# Changes to a nanobody against a Leptospirillum BFN domain-containing protein

The target was a BFN domain-containing protein from Leptospirillum.

Target sequence, possibly one domain of the protein: MLEFEVREIIFDGMTKSYILILQDLEKEHTLPIWIGPFEAQSISMGRANQPPERPQTHDLFNALLEHLDVKVLSVVISRVEEGTFYAALHLLSKDSEFSIDARPSDAIAVALRAKAPIFVKEEVLDQMPDAPDFRQLLDHPEESDSPES

Starting nanobody, numbered sequentially along the chain: EVQLVESGGGLVQPGGSLRLSCAASGRTDGDSPMGWYRQAPGKGRELVAGIRGDGGRTGYADSVKGRFTISRDNAKNTLYLQMNSLRPEDTAVYYCAFLKPNLSSYGGAYTAYWGQGTLVTVSS

Backbone model:
Amino acid sequence: MLEFEVREIIFDGMTKSYILILQDLEKEHTLPIWIGPFEAQSISMGRANQPPERPQTHDLFNALLEHLDVKVLSVVISRVEEGTFYAALHLLSKDSEFSIDARPSDAIAVALRAKAPIFVKEEVLDQMPDAPDFRQLLDHPEESDSPES
Amino acid sequence: EVQLVESGGGLVQPGGSLRLSCAASGRTDGDSPMGWYRQAPGKGRELVAGIRGDGGRTGYADSVKGRFTISRDNAKNTLYLQMNSLRPEDTAVYYCAFLKPNLSSYGGAYTAYWGQGTLVTVSS
């Protein structure tokens, strides 16, 4: 499996949807994932390391993990089924490792706050058909003046 | 099912022009991102031009910038590629591509749809 990072979040005004762009560290693979607006906001905040005025859902979740002395080891995007990506949040409690099934958006939001690595299994990359890397040839986002992004 | 049909390819002399069309048939939405790819004999498929769902953002490979123009007509579900000042190295099978994302879930993947291609031959 390959390590990825959050490259950017794109808002598509035509579909009113948010696209999470993951890219591997060697910049050979790009994985677009469609996510919701609240999750996009949470990932943007976690990526910027900007604490909110009041803790939001993912901040509360990470605070609970810390209180219980549970470490976030990693997130793995483990499979794609029926047009949906699935993730596993890998955790450590004392010496016991376990994983929790999670949406990629939630798992990544948690991992960013915990500064844990994000991985994608190669079988996920192999199952994704050859697709236009529209980000590679498109102009820089013209939504730089958008207040929501 | 969405199907893509390219048209407008043919034989043209260097310096000539062609306009490619890609019509989507079946059930579509006009909001999905689209692009043109090409594949020359013995080479991999390369992205030529892309356009985002809003129609306002476009991008081009360096080899075609200034000569090719991508556009889309969302009312007709049709993608265009205007190719001017054609060169022999533009000879390839040209494919349109259409991404249909799963917008109904948090963590949506996409399905990529490809046309069957249209041949462009540039030779004197």

All structures and outcomes were computed rather than measured, with each change judged by its predicted interface.

## G107F

The binder's Gly107, in CDR3, formed backbone-to-backbone hydrogen bonds with the target's Trp34 and Phe85. With phenylalanine there, the design came out behind the starting sequence in the prediction, and the change was dropped. The binder could no longer be placed reliably. Main chains paired so closely probably left little room for a ring.

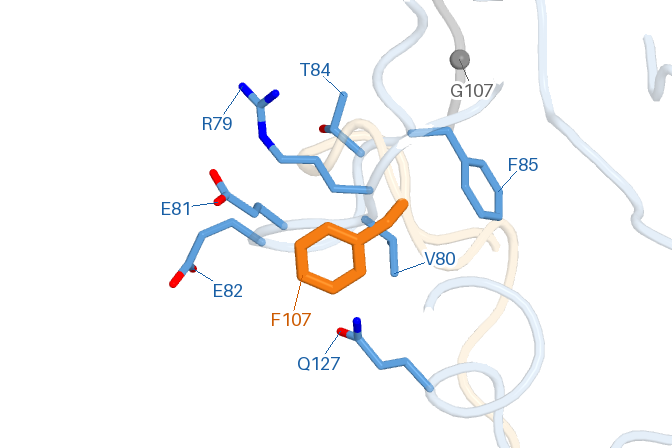
G107F laid onto the earlier pose, with the old residue gray, the new one orange, and target residues including Thr84 and Phe85 blue. In every panel, a dashed line is a polar contact in that particular model; only those that persist from model to model count as bonds in the text.

## Y106M

Tyr106 of CDR3 rested against the target's Gly36 and Arg103. Methionine left the design about as likely to bind, by the model, and tyrosine stayed. The new side chain kept only the Arg103 contact, and some contacts with target Pro132 and Asp133 disappeared elsewhere. The aromatic ring appeared dispensable.

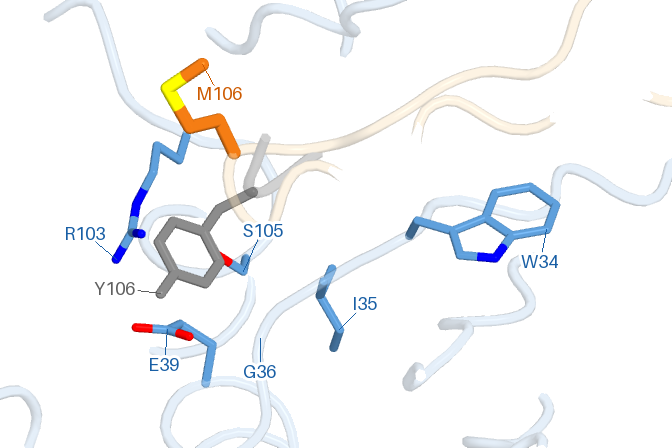
Y106M beside the target's Trp34, Gly36 and Arg103.

## A109F

Ala109 in CDR3 paired its backbone with target Gly83 and lay against both Gly83 and Phe85. The phenylalanine design fell far behind in the prediction and was discarded. No dependable binding arrangement emerged, suggesting that a space suited to a methyl group could not take a ring without disrupting the backbone pairing.

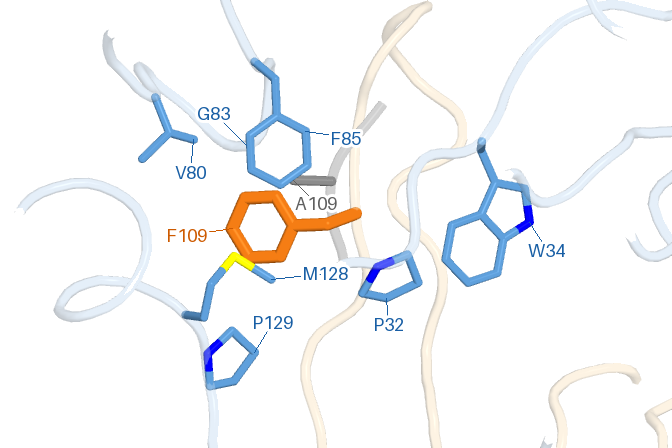
A109F among the target's Trp34, Gly83 and Phe85.

## G108Y

The binder's Gly108, also in CDR3, was hydrogen-bonded to target Trp34, main chain to main chain. Tyrosine came out roughly level with the parent sequence in the prediction and was not adopted. The binder sat differently, however, with Tyr108 against target Ile9, Phe11 and Tyr18. The tie therefore gave no evidence that tyrosine fitted the original site.

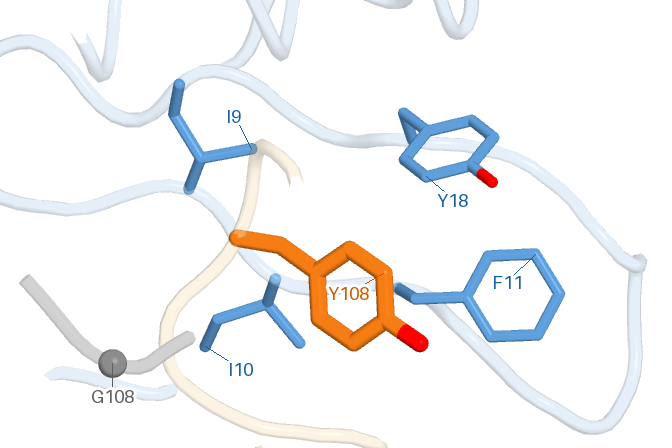
G108Y near the target's Ile9, Phe11 and Tyr18, with the old binder laid onto the new pose.

## G108R

The same glycine, backbone partner of target Trp34, was next changed to arginine. By the model, this design was far less likely to bind, and glycine remained. The binder's placement became uncertain, perhaps because the long, charged side chain could not be housed where the backbones met.

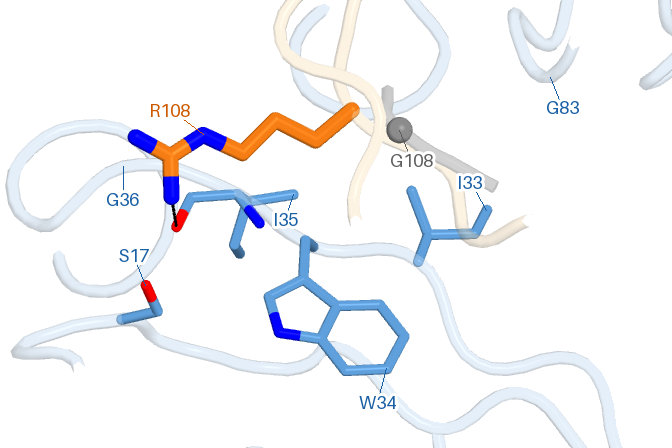
G108R with the target's Ile33, Trp34 and Ile35.

## G50Q

Gly50 in CDR2 only grazed the target's Leu138. Glutamine brought the design out ahead in the prediction, and G50Q entered the parent sequence.

In a shifted pose, Gln50 lay against target Pro132, Asp133 and Leu137 and hydrogen-bonded to the Asp133 backbone. The binder's framework Tyr37 lost its bond to that backbone and gained one to the backbone of target Asp130, while binder Pro33 moved from target Phe134 to Leu137. Filling the space beside glycine was a plausible source of the gain, though the shift may have contributed.

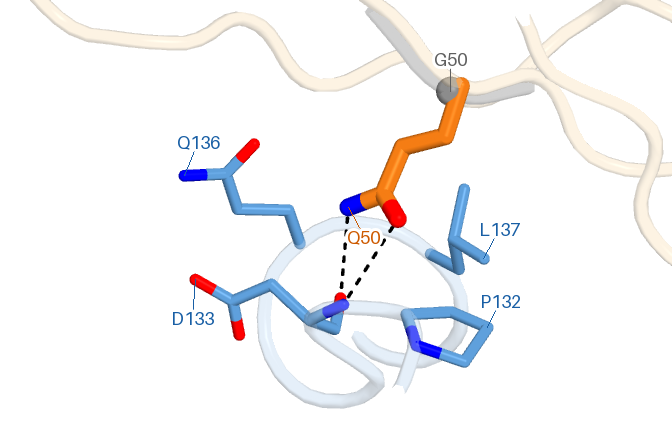
G50Q near the target's Pro132, Asp133 and Leu137, with the old binder laid onto the new pose.

## R57H

Arg57 of CDR2 leaned on the target's Leu137 and Leu138. A change to histidine made little difference to the prediction and was not kept. His57 touched target Leu137 and His140, while binder Pro33 lost its contact with Leu137. This position seemed able to trade one neighbor for another.

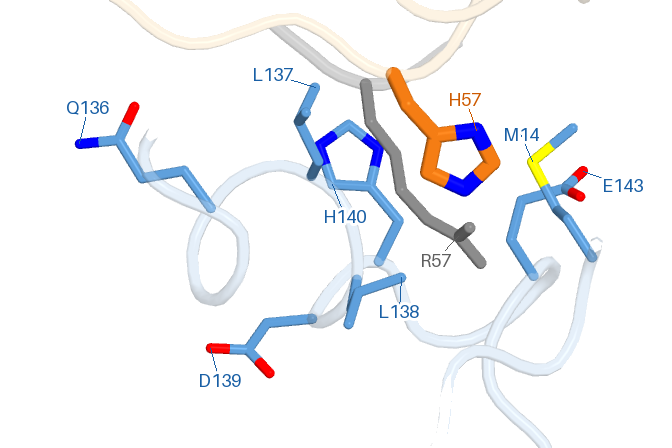
R57H beside the target's Leu137, Leu138 and His140.

## G108S

This design put serine at CDR3's Gly108, where the main chain bonded to that of target Trp34. It came out far behind in the prediction and was set aside. Even this small side chain left the complex without a trustworthy arrangement. The original binding mode probably depended on glycine's lack of a side chain, or on backbone angles that other residues adopt poorly.

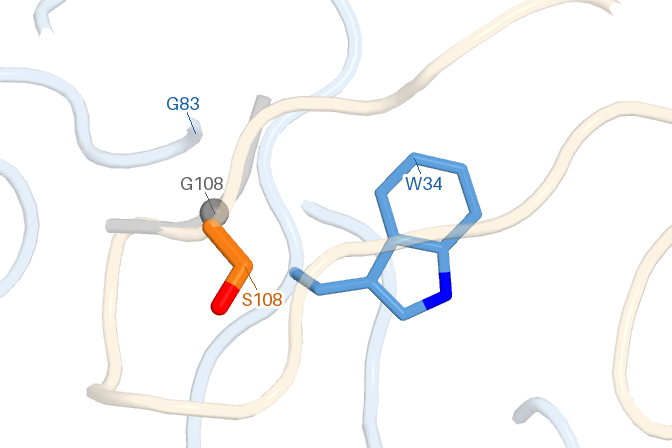
G108S with the target's Trp34 and Gly83.

## D54Q, Y106V and G108K

These changes replaced CDR2's Asp54, which touched target Met14, and CDR3's Tyr106 and Gly108, which met target Arg103 and the Trp34 backbone respectively. Together they made the design far less likely to bind, by the model, and none was retained. The binder had no well-defined position. Loss of Gly108 was the likeliest cause, given the earlier designs, but the effects could not be separated.

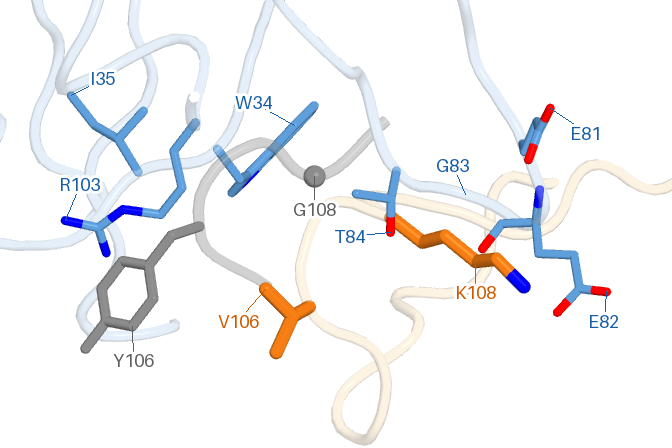
G108K and Y106V laid onto the earlier pose, near the target's Trp34, Gly83 and Arg103.

## D31F

Asp31 in CDR1 sat against the target's Thr15. With phenylalanine, the design was more likely to bind, by the model, and D31F joined G50Q in the parent sequence.

Phe31 covered target Met14 as well as Thr15, and a nonpolar ring probably suited the methionine better than a carboxylate had. Elsewhere, binder Arg57 gained a salt bridge to target Asp139, while binder Asp54 lost contact with Met14.

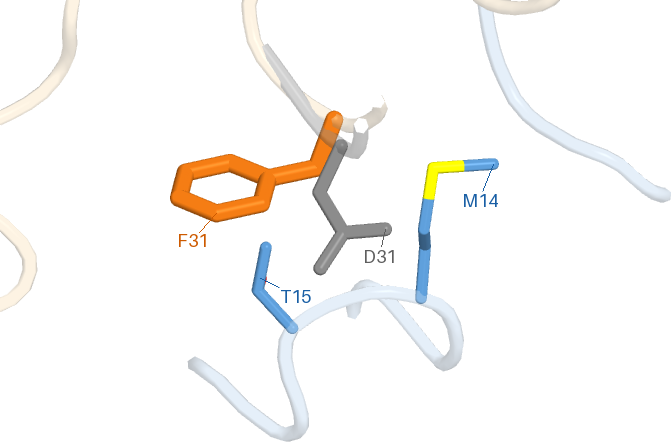
D31F beside the target's Met14 and Thr15.

## Q50F, G59Y and S105Y

In CDR2, Gln50 touched target Pro132 and Leu137 and bonded to the Asp133 backbone, while Gly59 scarcely reached target Gln136. Ser105 in CDR3 brushed target Trp34, Ile35, Gly36 and Arg103. Making all three aromatic put the design ahead in the prediction, and it became the parent sequence.

Phe50 kept the Pro132 and Leu137 contacts without the hydrogen bond. Tyr59 settled on target Pro132 and Gln136, and Tyr105 lay over target Gly36 and Pro37, with a backbone hydrogen bond to Arg103. Aromatic rings often stack well on proline, which may have helped, although no single change could be credited.

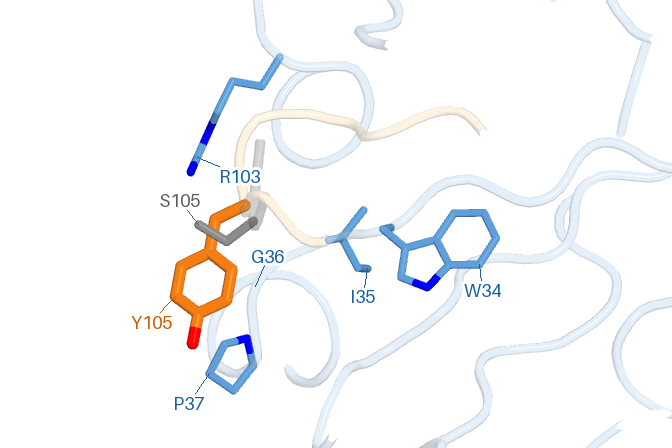
S105Y with the target's Gly36, Pro37 and Arg103.

## F50M

Phe50 of CDR2, resting on target Pro132 and Leu137, was changed to methionine. The model rated this design more likely to bind, and Met50 was carried forward. It touched the same residues, and binder Arg57 lost its contacts with target His140, so the contacts did not explain the gain. A flexible nonpolar chain may have fitted more comfortably than a rigid ring.

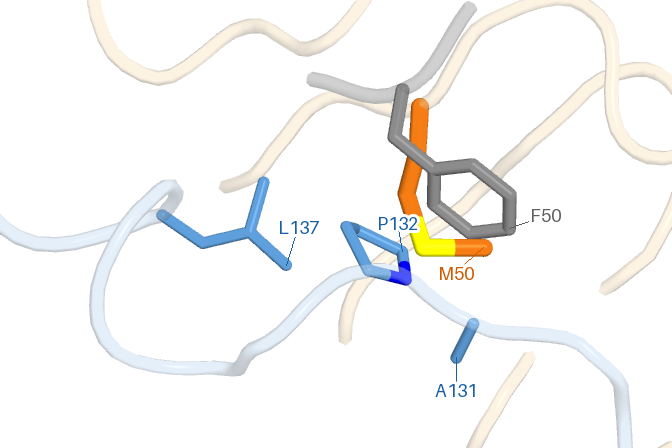
F50M beside the target's Ala131, Pro132 and Leu137.

## Y105D

Tyr105 in CDR3 covered target Gly36 and Pro37 and made a backbone hydrogen bond to target Arg103. Aspartate came out behind in the prediction, so tyrosine stayed. Asp105 retained only the Gly36 contact. The short, charged group presumably could not replace the broad surface that the ring offered to proline.

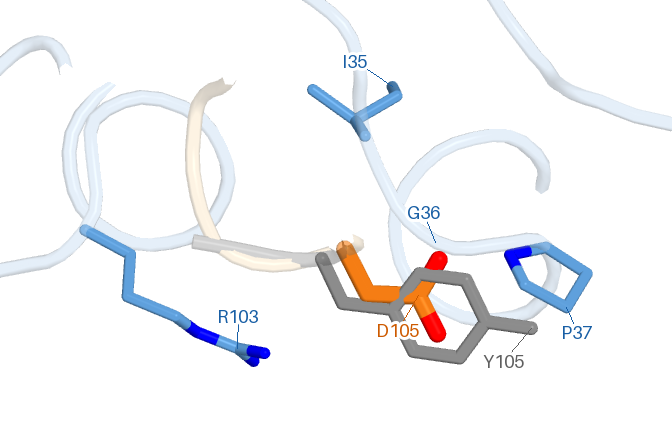
Y105D near the target's Gly36, Pro37 and Arg103.

## P33F

Pro33 of CDR1 touched the target's Leu137. Replacing it with phenylalanine made the design less likely to bind, by the model, and proline was retained. Phe33 reached target Phe134, Leu137 and Leu138, but the binder's nearby Phe31 came away from target Met14 and Thr15. Added bulk or the loss of proline's rigidity may have rearranged the loop, costing more than the local contacts returned.

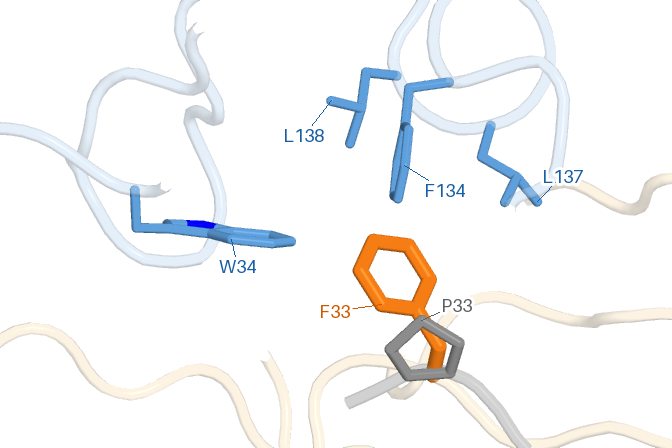
P33F among the target's Phe134, Leu137 and Leu138.

## R52L

Arg52 in CDR2 formed a salt bridge with target Asp12 and lay along target Met14, Phe134 and Leu137. The leucine design finished far behind the parent sequence in the prediction and was rejected.

The pose shifted, Leu52 touched only Asp12, and binder Phe31 and Pro33 lost their packing. Arginine apparently served a double purpose, pairing its charge while its long chain covered nonpolar neighbors. Leucine had neither the charge nor the reach.

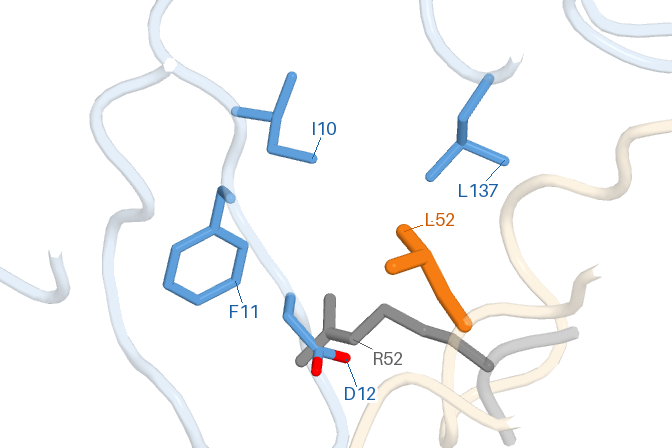
R52L near the target's Asp12 and Leu137, with the old binder laid onto the new pose.

## G53R

Gly53 of CDR2 made only glancing contact with target Met14. With arginine, the design was less likely to bind, by the model, and the parent sequence stood. Arg53 found no consistent partner. Although binder Tyr110 gained contacts, binder Arg52 lost target Phe134 and Leu137, and binder Arg57 lost target Leu138. Another large positive residue may have disturbed these existing arginines.

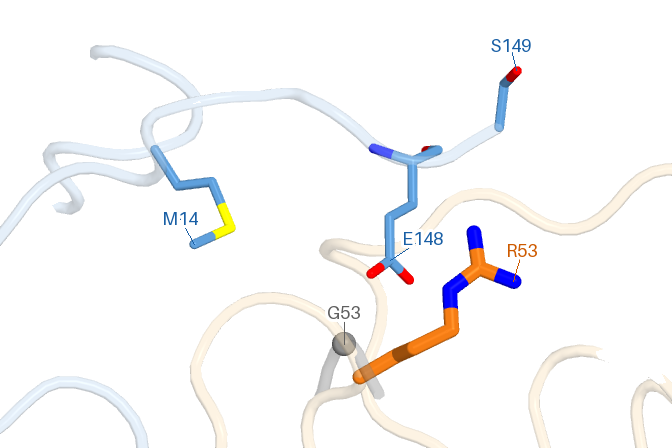
G53R with the target's Met14, Glu148 and Ser149.

## Y59G, P101V and A112N

Tyr59 in CDR2 rested on target Pro132 and Gln136, while CDR3's Pro101 and Ala112 touched target Trp34 and Pro129 respectively. The combined design came out far behind in the prediction, and all three changes were dropped.

Val101 still met Trp34, but Gly59 and Asn112 hardly reached the target, and binder Tyr37 lost its hold on target Asp130. Removing the tyrosine ring plausibly contributed, though its share could not be isolated.

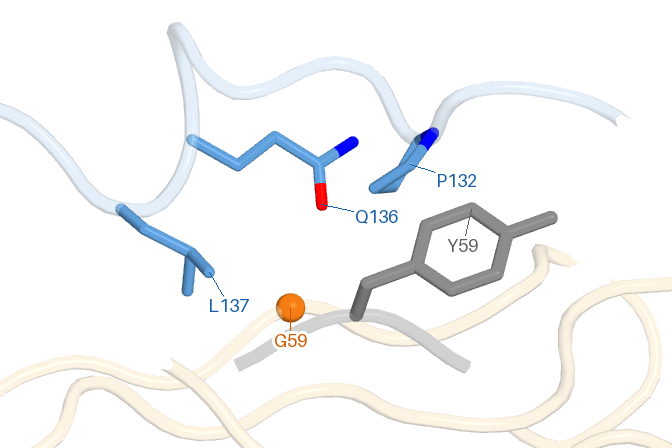
Y59G beside the target's Pro132, Gln136 and Leu137.

## R57K

In the parent sequence, CDR2's Arg57 contacted target Met14, Leu137, Leu138 and Asp139, forming a salt bridge with the aspartate. Lysine was about as likely to bind, by the model, and arginine remained. Lys57 kept only the leucine contacts, which suggested, as histidine had, that arginine was not essential here.

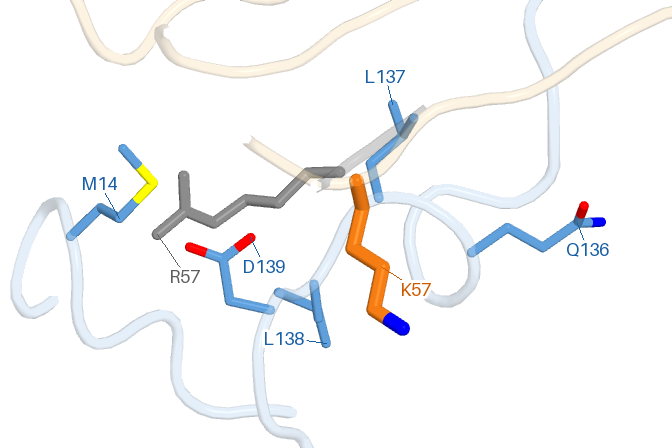
R57K near the target's Leu137, Leu138 and Asp139.

## The resulting design

The best design was the one produced by F50M. It carried D31F, G50M, G59Y and S105Y relative to the starting nanobody and came out far ahead of it in the prediction, with a confidently modelled interface.

Final sequence: EVQLVESGGGLVQPGGSLRLSCAASGRTDGFSPMGWYRQAPGKGRELVAMIRGDGGRTYYADSVKGRFTISRDNAKNTLYLQMNSLRPEDTAVYYCAFLKPNLSYYGGAYTAYWGQGTLVTVSS

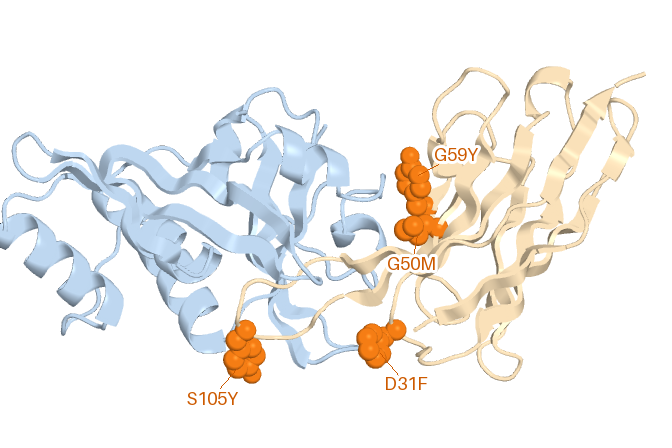
The whole final complex, with the target pale blue, the binder pale orange and the side chains that differ from the start as orange spheres.

## What the predictions favored

The predictions favored small residues where CDR3 paired with the backbone of target Trp34, Gly83 and Phe85, namely Gly107, Gly108 and Ala109. Enlarging any of them left the pose uncertain or different. Around this segment, binder Pro101, Leu103 and Tyr110 packed against target Trp34, and binder Asn102 bonded to target Gly83 and Thr84, though none was changed alone.

Larger side chains were favored on the surrounding surface: phenylalanine at binder position 31 against target Met14, methionine at 50 against target Pro132 and Leu137, and tyrosine at 105 over target Gly36 and Pro37. Tyrosine at 59 was supported only by combined changes. Position 52 appeared to need arginine's length and its charge opposite target Asp12, whereas 57 tolerated histidine or lysine and 106 tolerated methionine.

The changes to avoid, by the model, were added bulk at binder positions 107 to 109, leucine at 52, aspartate at 105, and large residues at 33 or 53 that cost their neighbors established contacts.